How does a binder grip a surface where charged and polar side chains, quite comfortable in water, sit among hydrophobic ones? Covering a polar group costs it its water partners, while covering a hydrophobic group pays best when the shapes fit. That is the problem at this site on a dienelactone hydrolase family protein from Nostoc, and our binder is a nanobody. All structures and binding effects here are computed, so experiments might tell a different story.

The target: MASPNSTGKVGSVGFCLGGKLAYFMAIRTDADANVSYYGVDIDKNLGEATKIQKPLILHLGENDEFVSPTAQASIQQGMKDNPLVTIYRYEGVSHGFNRVGSSAYRQEAAELARDRTLAFLKQHLGSGVKV

The starting nanobody: QVQLVESGGGLVQAGGSLRLSCAASESISGFYFMGWFRQAPGPEREFVATIGISSGRLYYRNSVKGRFTISRDNAKNTVYLQMNNMKPEDTAVYYCAARSATGGLVNEDYFYWGQGTQVTVSS

A model of the two together, with the target as the first chain:
């Protein structure tokens, strides 16, 4: 059985409410890489943003009806000098832009976000990560 | 155009110390942060240590915390990385980096990079 240290690289990926949870994973856990797709209510929890101690990327849709332009501006302002956080914003897309088959799906944005997610996970979890 | 100029790299024995400097050629008041990334043999640069320009907040990669110290001379637009108790896994090209929201309309999260300085820790 591998010890926790020998298998200790873990990541989180979450969407919508799960995206909020991925944000908290970056603050409250030892998860080595955390990915938030259109995470809701992150702007309402920025008091903890200075406690982010693990890598985190956020994928935000410019036109997201659940994560408003004001919320996105607040998120950027609260995290802009934190080197562990990268925020990607996608022009013209809305909430759920990554869900194949939904009316919100935008193939170019979804594929770019996926490429960025996979590169990020490979960087922080190592060469053993397969998708 | 901002230029970042590194100095202080070199060869050191394990357990030893080096101090890196990075001077910006112009005012850095518009930067989000400034600091250090490194690239060992392999494709990707990894975060080492940064200081928020407006906030003064310090960030460290966990594997260097307690061994490395970033500091800033506000008057000189210069940051320093003091690297103590160095280990062979610290061997890398160290890049000074700054992240700013430039006036560029196409890309919002620009990085400015120095040319890099080799740091080699022999065992």
């Amino acid at each position: 059985m591998a010890s926790p240290n020998s298998t200790g690289k873990v990541g989180s990926v979450g969407f919508c409410l799960g995206g909020k949870l991925a944000y908290f994973m970056a603050i409250r856990t030892d998860a080595d890489a955390n990915v938030s797709y259109y995470g809701v209510d992150i702007d309402k929890n920025l008091g903890e943003a200075t406690k982010i101690q693990k890598p985190l990327i956020l994928h935000l849709g410019e036109n997201d009806e659940f994560v408003s332009p004001t919320a996105q501006a607040s998120i950027q302002q609260g995290m802009k000098d934190n080197p562990l956080v990268t925020i990607y914003r996608y022009e013209g897309v809305s909430h759920g832009f990554n869900r194949v088959g939904s009316s919100a799906y935008r193939q170019e944005a979804a594929e770019l976000a996926r490429d960025r997610t996979l590169a990020f996970l490979k960087q922080h979890l190592g060469s053993g990560v397969k998708v | 155009q901002v230029q970042l100029v590194e100095s202080g790299g070199g060869l050191v024995q394990a357990g030893g110390s080096l101090r890196l400097s990075c001077a910006a050629s112009e005012s850095i008041s518009g930067f989000y942060f400034m600091g250090w990334f490194r690239q060992a043999p392999g494709p990707e640069r990894e975060f080492v240590a940064t200081i928020g320009i407006s906030s003064g907040r310090l960030y460290y990669r966990n594997s260097v915390k307690g061994r490395f110290t970033i500091s800033r001379d506000n008057a000189k637009n210069t940051v320093y990385l003091q690297m103590n108790n160095m280990k062979p896994e610290d061997t890398a090209v160290y890049y000074c980096a700054a992240r700013s929201a430039t006036g560029g309309l196409v890309n919002e999260d620009y990085f400015y990079w120095g040319q890099g300085t080799q740091v080699t820790v022999s065992s």

Numbering runs sequentially along each chain, with no antibody scheme. At the start, the nanobody gathers around the target's loop from Lys80 to Leu84, using its framework and its three binding loops, CDR1, CDR2 and CDR3.

## Trial 1: Position 33

We begin in CDR1 with phenylalanine 33 to isoleucine, and predicted affinity is essentially unchanged. The ring lies against the target's Asp81 and Pro83, while isoleucine meets Asp81 and Asn82. An aromatic ring seems dispensable here, and the starting design remains the running best.

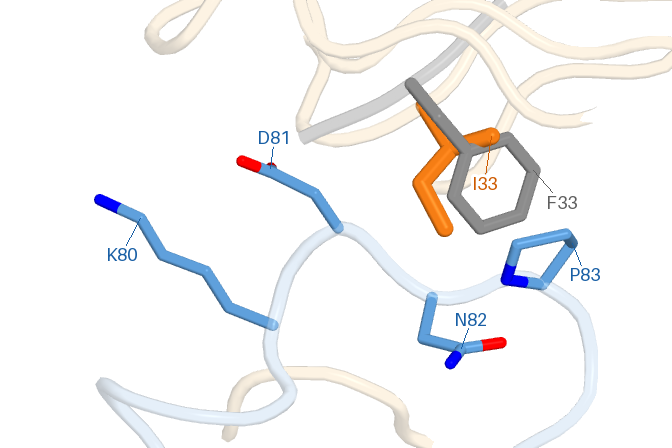
Phenylalanine 33 to isoleucine, with the old side chain in gray, the new one in orange and target residues Lys80 to Pro83 in blue. Only one of the repeated predictions is pictured each time, with dashes for its possible hydrogen bonds; the text follows the consensus of the predictions, so the two can differ.

## Trial 2: Positions 32, 55 and 59

Next come tyrosine 32 to leucine, serine 55 to arginine and tyrosine 59 to arginine. Predicted affinity falls. The original residues all engage the target's loop: Tyr32 at Lys80 and Asp81, Ser55 through a hydrogen bond to Asp81, and Tyr59 at Asn82 and Pro83. The variant cannot be placed reliably, so its contacts are unknown.

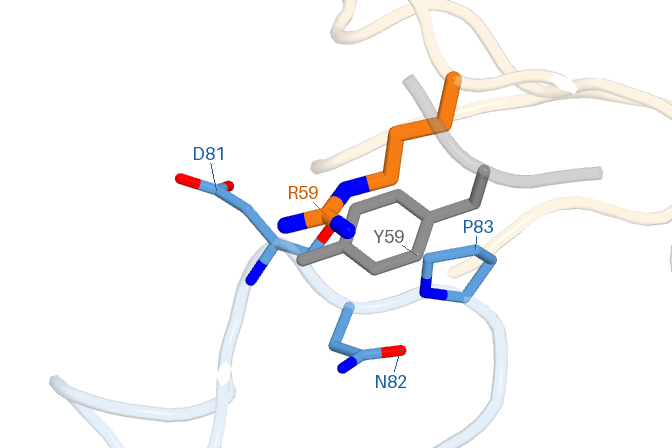
Tyrosine 59 to arginine, beside the target's Asp81, Asn82 and Pro83.

## Trial 3: Positions 32 and 59

With tyrosine 32 to leucine and tyrosine 59 to histidine, predicted affinity falls again, and the binding geometry is uncertain. Ser55 is intact this time, which suggests that at least one of the binder's two tyrosines offers the target's loop a useful surface.

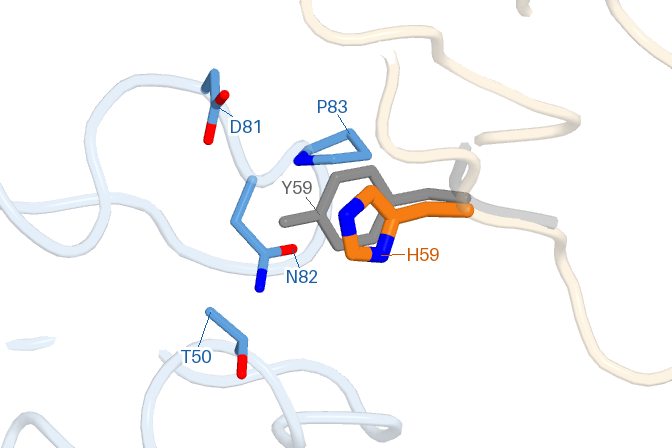
Tyrosine 59 to histidine, overlaid on the earlier pose near the target's Thr50 and Asp81 to Pro83.

## Trial 4: Positions 33, 107 and 109

Now take phenylalanine 33 to asparagine, with asparagine 107 to isoleucine and aspartate 109 to proline in CDR3. Predicted affinity rises sharply, and all three mutations enter the running best.

Neither CDR3 position had a steady contact before. In a shifted pose, Ile107 nestles among the target's Gln76, Met79, Lys80, Val85, Thr86 and Ile87, and forms a backbone-to-backbone hydrogen bond with Ile87. Pro109 rests against the target's Thr86 and Tyr88, while Asn33 only grazes Lys80 and Asp81. The binder's Tyr32 and Arg99 also gain hydrogen bonds to the target's backbone. Hydrophobic burial along the strand is a plausible explanation, though this trial cannot divide the credit.

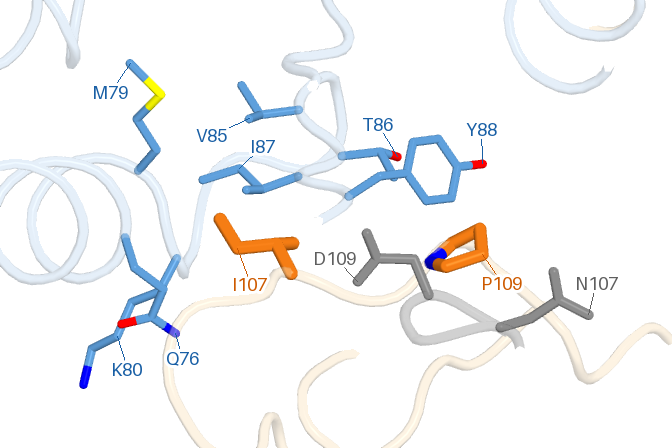
Asparagine 107 to isoleucine and aspartate 109 to proline, with the old binder overlaid on the new pose, near the target's Met79 and Val85 to Tyr88.

## Trial 5: Positions 33 and 107

Asparagine 33 to alanine, together with isoleucine 107 to asparagine, leaves predicted affinity about level. The pose shifts again. Asn107 merely brushes the target's Ile87 and Tyr88, but Ala33 touches the target's Asp81, and the binder's Tyr59 gains a hydrogen bond to it. The new arrangement may offset the lost packing. The running best stays as it is.

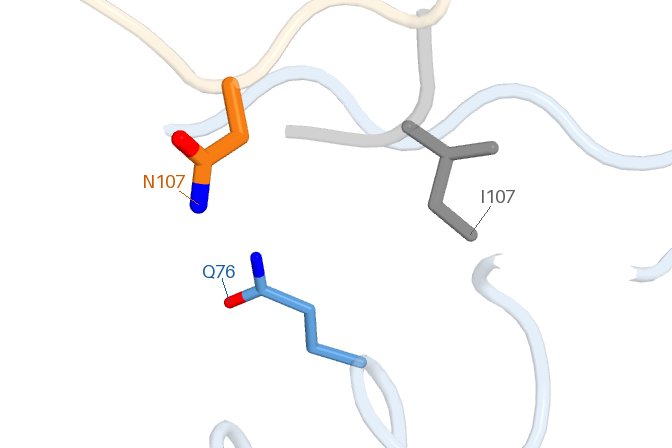
Isoleucine 107 to asparagine near the target's Gln76, with the old binder overlaid on the new pose.

## Trial 6: Position 107

What about isoleucine 107 to asparagine alone? Predicted affinity falls steeply. Asparagine keeps the backbone bond with the target's Ile87 and even adds hydrogen bonds to the backbone of Met79, Asn82 and Val85, but its packing shrinks to Met79 and Ile87. Those bonds probably fail to repay the cost of stripping water from an amide. Isoleucine therefore matters in this design, although the previous trial, with Ala33 and another pose, tolerates its loss.

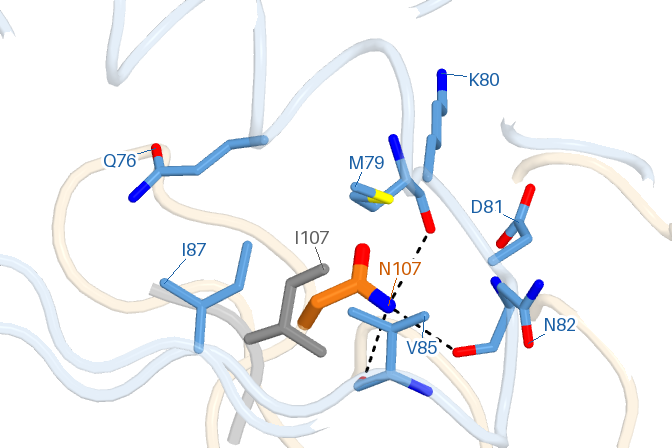
Isoleucine 107 to asparagine among the target's Met79, Asn82, Val85 and Ile87.

## Trial 7: Positions 31 and 111

The mutations are phenylalanine 31 to leucine in CDR1 and phenylalanine 111 to tyrosine in CDR3. Predicted affinity rises, and both are carried forward. Neither position touches the target steadily, before or after, so the contacts do not explain the gain.

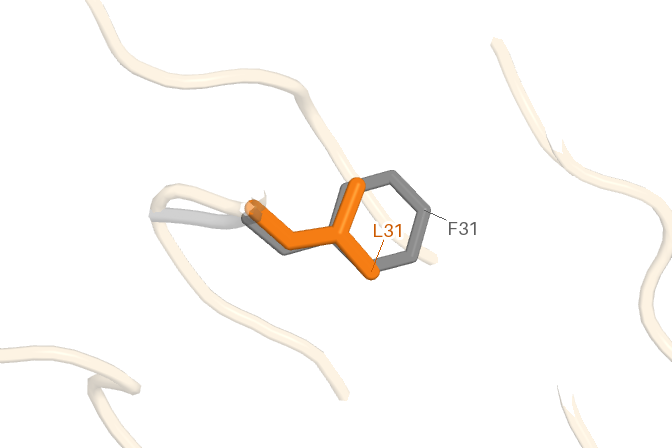
Phenylalanine 31 to leucine, with no target residue near enough to draw.

## Trial 8: Positions 32, 104 and 107

Combine tyrosine 32 to tryptophan, glycine 104 to tyrosine and isoleucine 107 to serine, and predicted affinity falls a long way. In the running best, Tyr32 hydrogen bonds to the backbone of the target's Lys80, and Gly104 skims its Gln76. No dependable pose emerges for the variant. Losing the isoleucine is one suspect, but either larger ring could contribute.

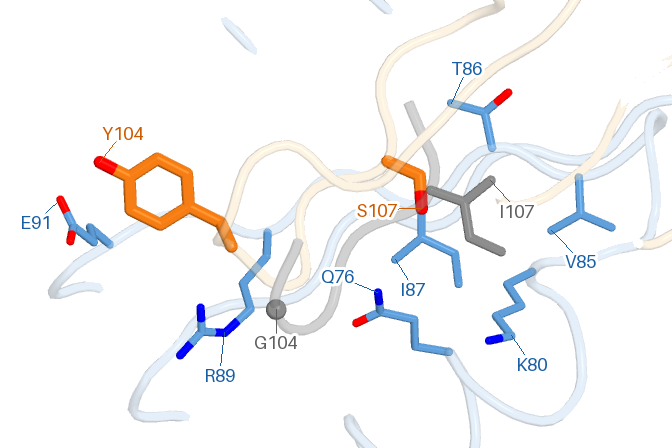
Isoleucine 107 to serine and glycine 104 to tyrosine, with target residues including Gln76, Ile87 and Arg89.

## Trial 9: Positions 32, 50 and 108

Here tyrosine 32 to tryptophan comes with threonine 50 to isoleucine and glutamate 108 to tyrosine. The fall in predicted affinity is large. Trp32 leans on the target's Gln76 and Lys80 but lacks tyrosine's hydrogen bond. Ile50 meets the target's Pro83 as threonine did, and Tyr108 makes only glancing contact with the strand. The binder's Ile107 also loses touch with the target's Val85. These losses may matter, but no mutation is isolated.

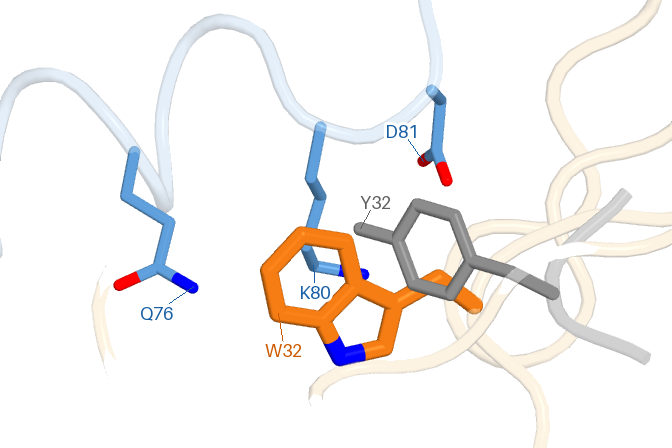
Tyrosine 32 to tryptophan, beside the target's Gln76, Lys80 and Asp81.

## Trial 10: Positions 59 and 106

After tyrosine 59 to arginine and valine 106 to isoleucine, predicted affinity falls sharply. Tyr59 spans the target's Asp81, Asn82 and Pro83, whereas arginine reaches only Pro83. Ile106 lacks the hydrogen bond that valine's backbone makes to the target's Gln76. A flexible charged chain may be a poor substitute for a ring, though either mutation could be responsible.

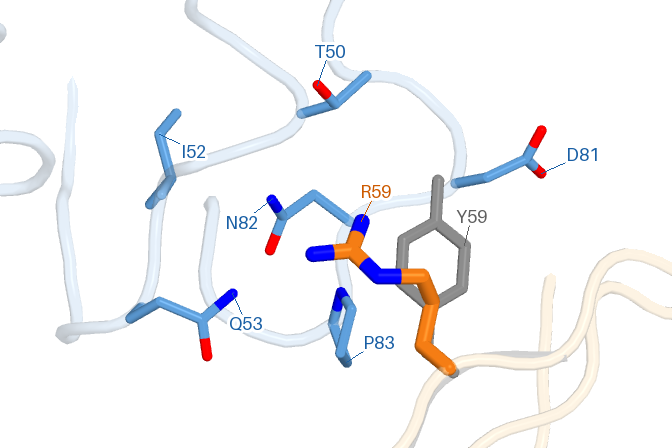
Tyrosine 59 to arginine, with target residues including Gln53 and Asp81 to Pro83.

## Trial 11: Positions 106 and 107

We pair valine 106 to threonine with isoleucine 107 to asparagine, and predicted affinity falls far below the running best. Thr106 lightly touches the target's Gln76 and Ile87. Asn107 retains the backbone bond to Ile87 but none of isoleucine's packing, again suggesting that this bond alone is insufficient.

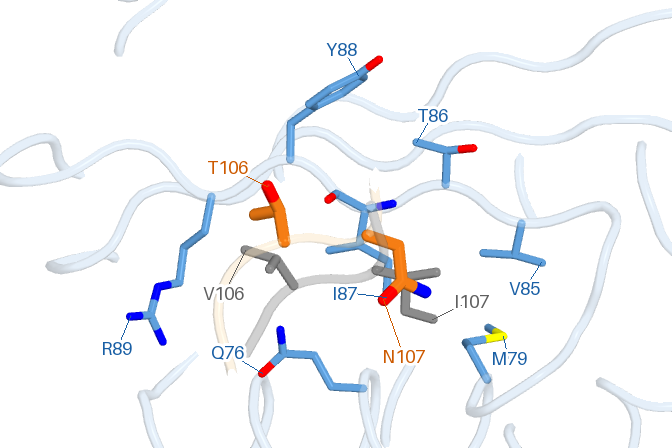
Isoleucine 107 to asparagine and valine 106 to threonine, facing the target's Gln76, Met79 and Val85 to Arg89.

## Trial 12: Position 107

With isoleucine 107 to threonine as the only mutation, predicted affinity falls heavily, and the nanobody's placement becomes uncertain. Threonine branches just as isoleucine does, but it is shorter and carries a hydroxyl. Branching alone apparently cannot satisfy the hydrophobic patch around the target's Met79, Val85 and Ile87.

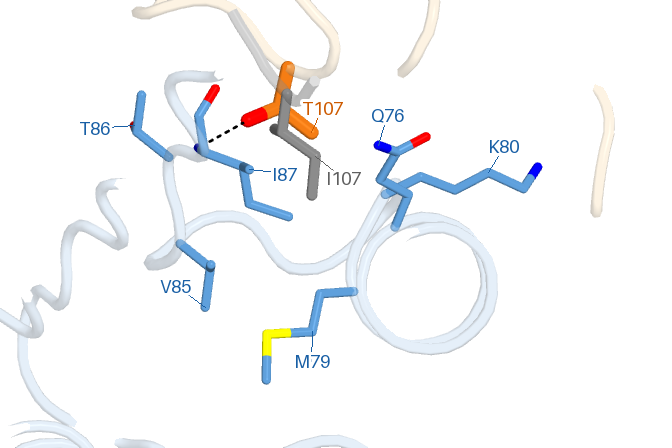
Isoleucine 107 to threonine, near the target's Gln76, Met79, Val85 and Ile87.

## Trial 13: Position 102

Elsewhere in CDR3 we have threonine 102 to valine, and predicted affinity holds steady. Valine settles against the target's Gln76, where threonine had no lasting contact. An added contact need not bring a gain, and this mutation is not kept.

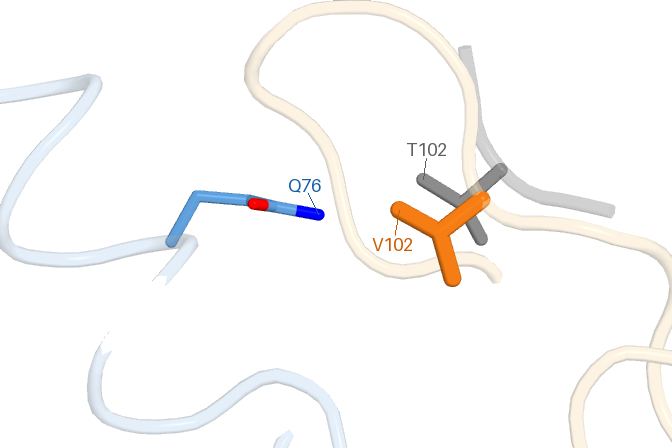
Threonine 102 to valine, next to the target's Gln76.

## Trial 14: Positions 52, 104 and 107

Glycine 52 to aspartate, glycine 104 to tyrosine and isoleucine 107 to alanine together bring a large fall in predicted affinity. With no trustworthy pose, we can only reason from the old contacts. Alanine would leave much of isoleucine's space empty, Asp52 could repel the target's Asp81, and Tyr104 might crowd its Gln76.

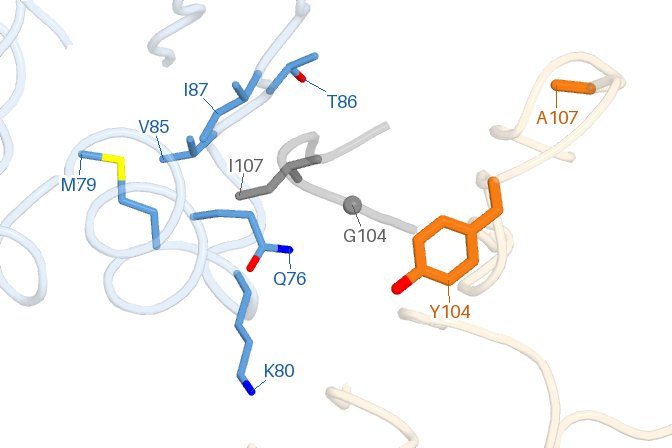
Isoleucine 107 to alanine and glycine 104 to tyrosine, overlaid on the earlier pose near the target's Gln76, Met79 and Ile87.

## Trial 15: Positions 50, 59 and 99

Consider threonine 50 to tyrosine, tyrosine 59 to histidine and arginine 99 to tryptophan. Predicted affinity falls steeply, and the pose is unresolved. The binder's Thr50 and Tyr59 both sit against the target's Pro83 in the running best, while Arg99 hydrogen bonds to the target's backbone at Asn82 and Val85. Tryptophan is unlikely to reproduce that bridge, but the three effects cannot be separated.

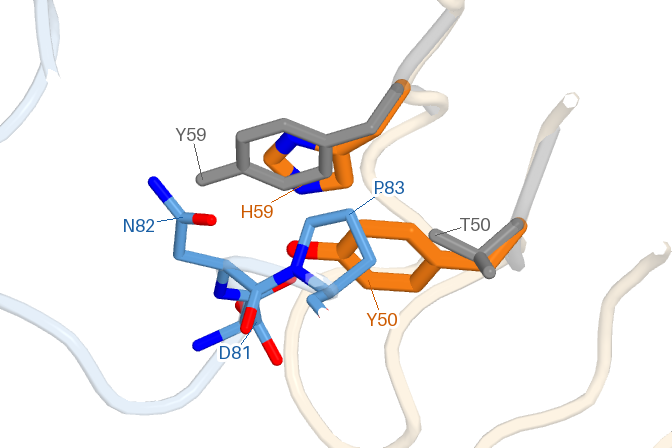
Tyrosine 59 to histidine and threonine 50 to tyrosine, overlaid on the earlier pose by the target's Asp81 to Pro83.

## Trial 16: Position 57

In CDR2, arginine 57 to leucine makes little difference to predicted affinity. Leucine stays against the target's Asp81 but gives up arginine's salt bridge, which may be worth little where water competes for both charges. The running best keeps arginine.

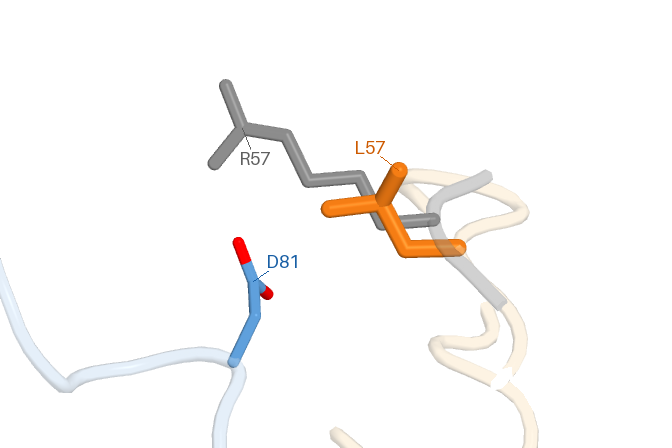
Arginine 57 to leucine, beside the target's Asp81.

## Trial 17: Position 106

Now valine 106 to threonine comes alone. Predicted affinity rises, and the mutation is kept. Valine's backbone bond to the target's Gln76 and its packing against Arg89 give way to faint contacts with Gln76, Ile87 and Arg89. Meanwhile the binder's Tyr32 moves its hydrogen bond along the target's backbone, from Lys80 to Asp81. These contacts do not clearly explain the gain, but the result points to Asn107 as the liability in trial 11.

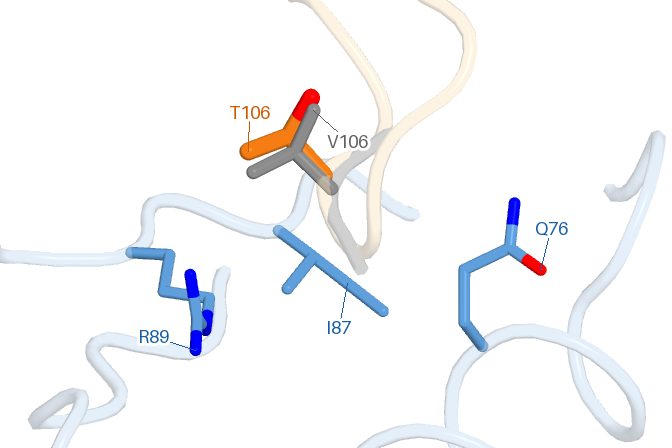
Valine 106 to threonine, near the target's Gln76, Ile87 and Arg89.

## What this target wants

The overall best design carries Leu31, Asn33, Thr106, Ile107, Pro109 and Tyr111. Its predicted affinity is far above that of the start, and its interface is modelled with moderate confidence.

Its sequence: QVQLVESGGGLVQAGGSLRLSCAASESISGLYNMGWFRQAPGPEREFVATIGISSGRLYYRNSVKGRFTISRDNAKNTVYLQMNNMKPEDTAVYYCAARSATGGLTIEPYYYWGQGTQVTVSS

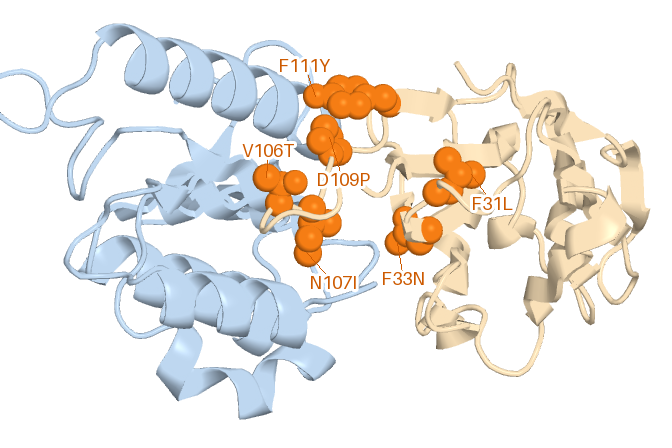
The final complex, with the target in pale blue, the binder in pale orange and the mutated side chains as orange spheres.

The predictions favor a binder that holds both the target's loop and the adjoining strand. The clearest preference is for isoleucine at binder position 107, covering the target's Met79, Val85 and Ile87 while pairing backbone to backbone with Ile87. The binder's Leu105 and Pro109 extend that nonpolar surface, though neither is tested alone, and threonine is preferred to valine at 106.

Around the target's loop, the favored designs keep the binder's aromatic Tyr32 and Tyr59, its small Thr50 and Ser55, and Arg99 as a donor to the target's backbone, although that evidence comes from combined mutations. The binder's Phe47 and Tyr110 also flank the target's Pro83, while binder positions 33, 57 and 102 tolerate some change.

In this pose, the predictions argue against small or polar residues at 107, against replacing several loop-binding residues at once, and against trading well-fitted hydrophobic packing for extra hydrogen bonds.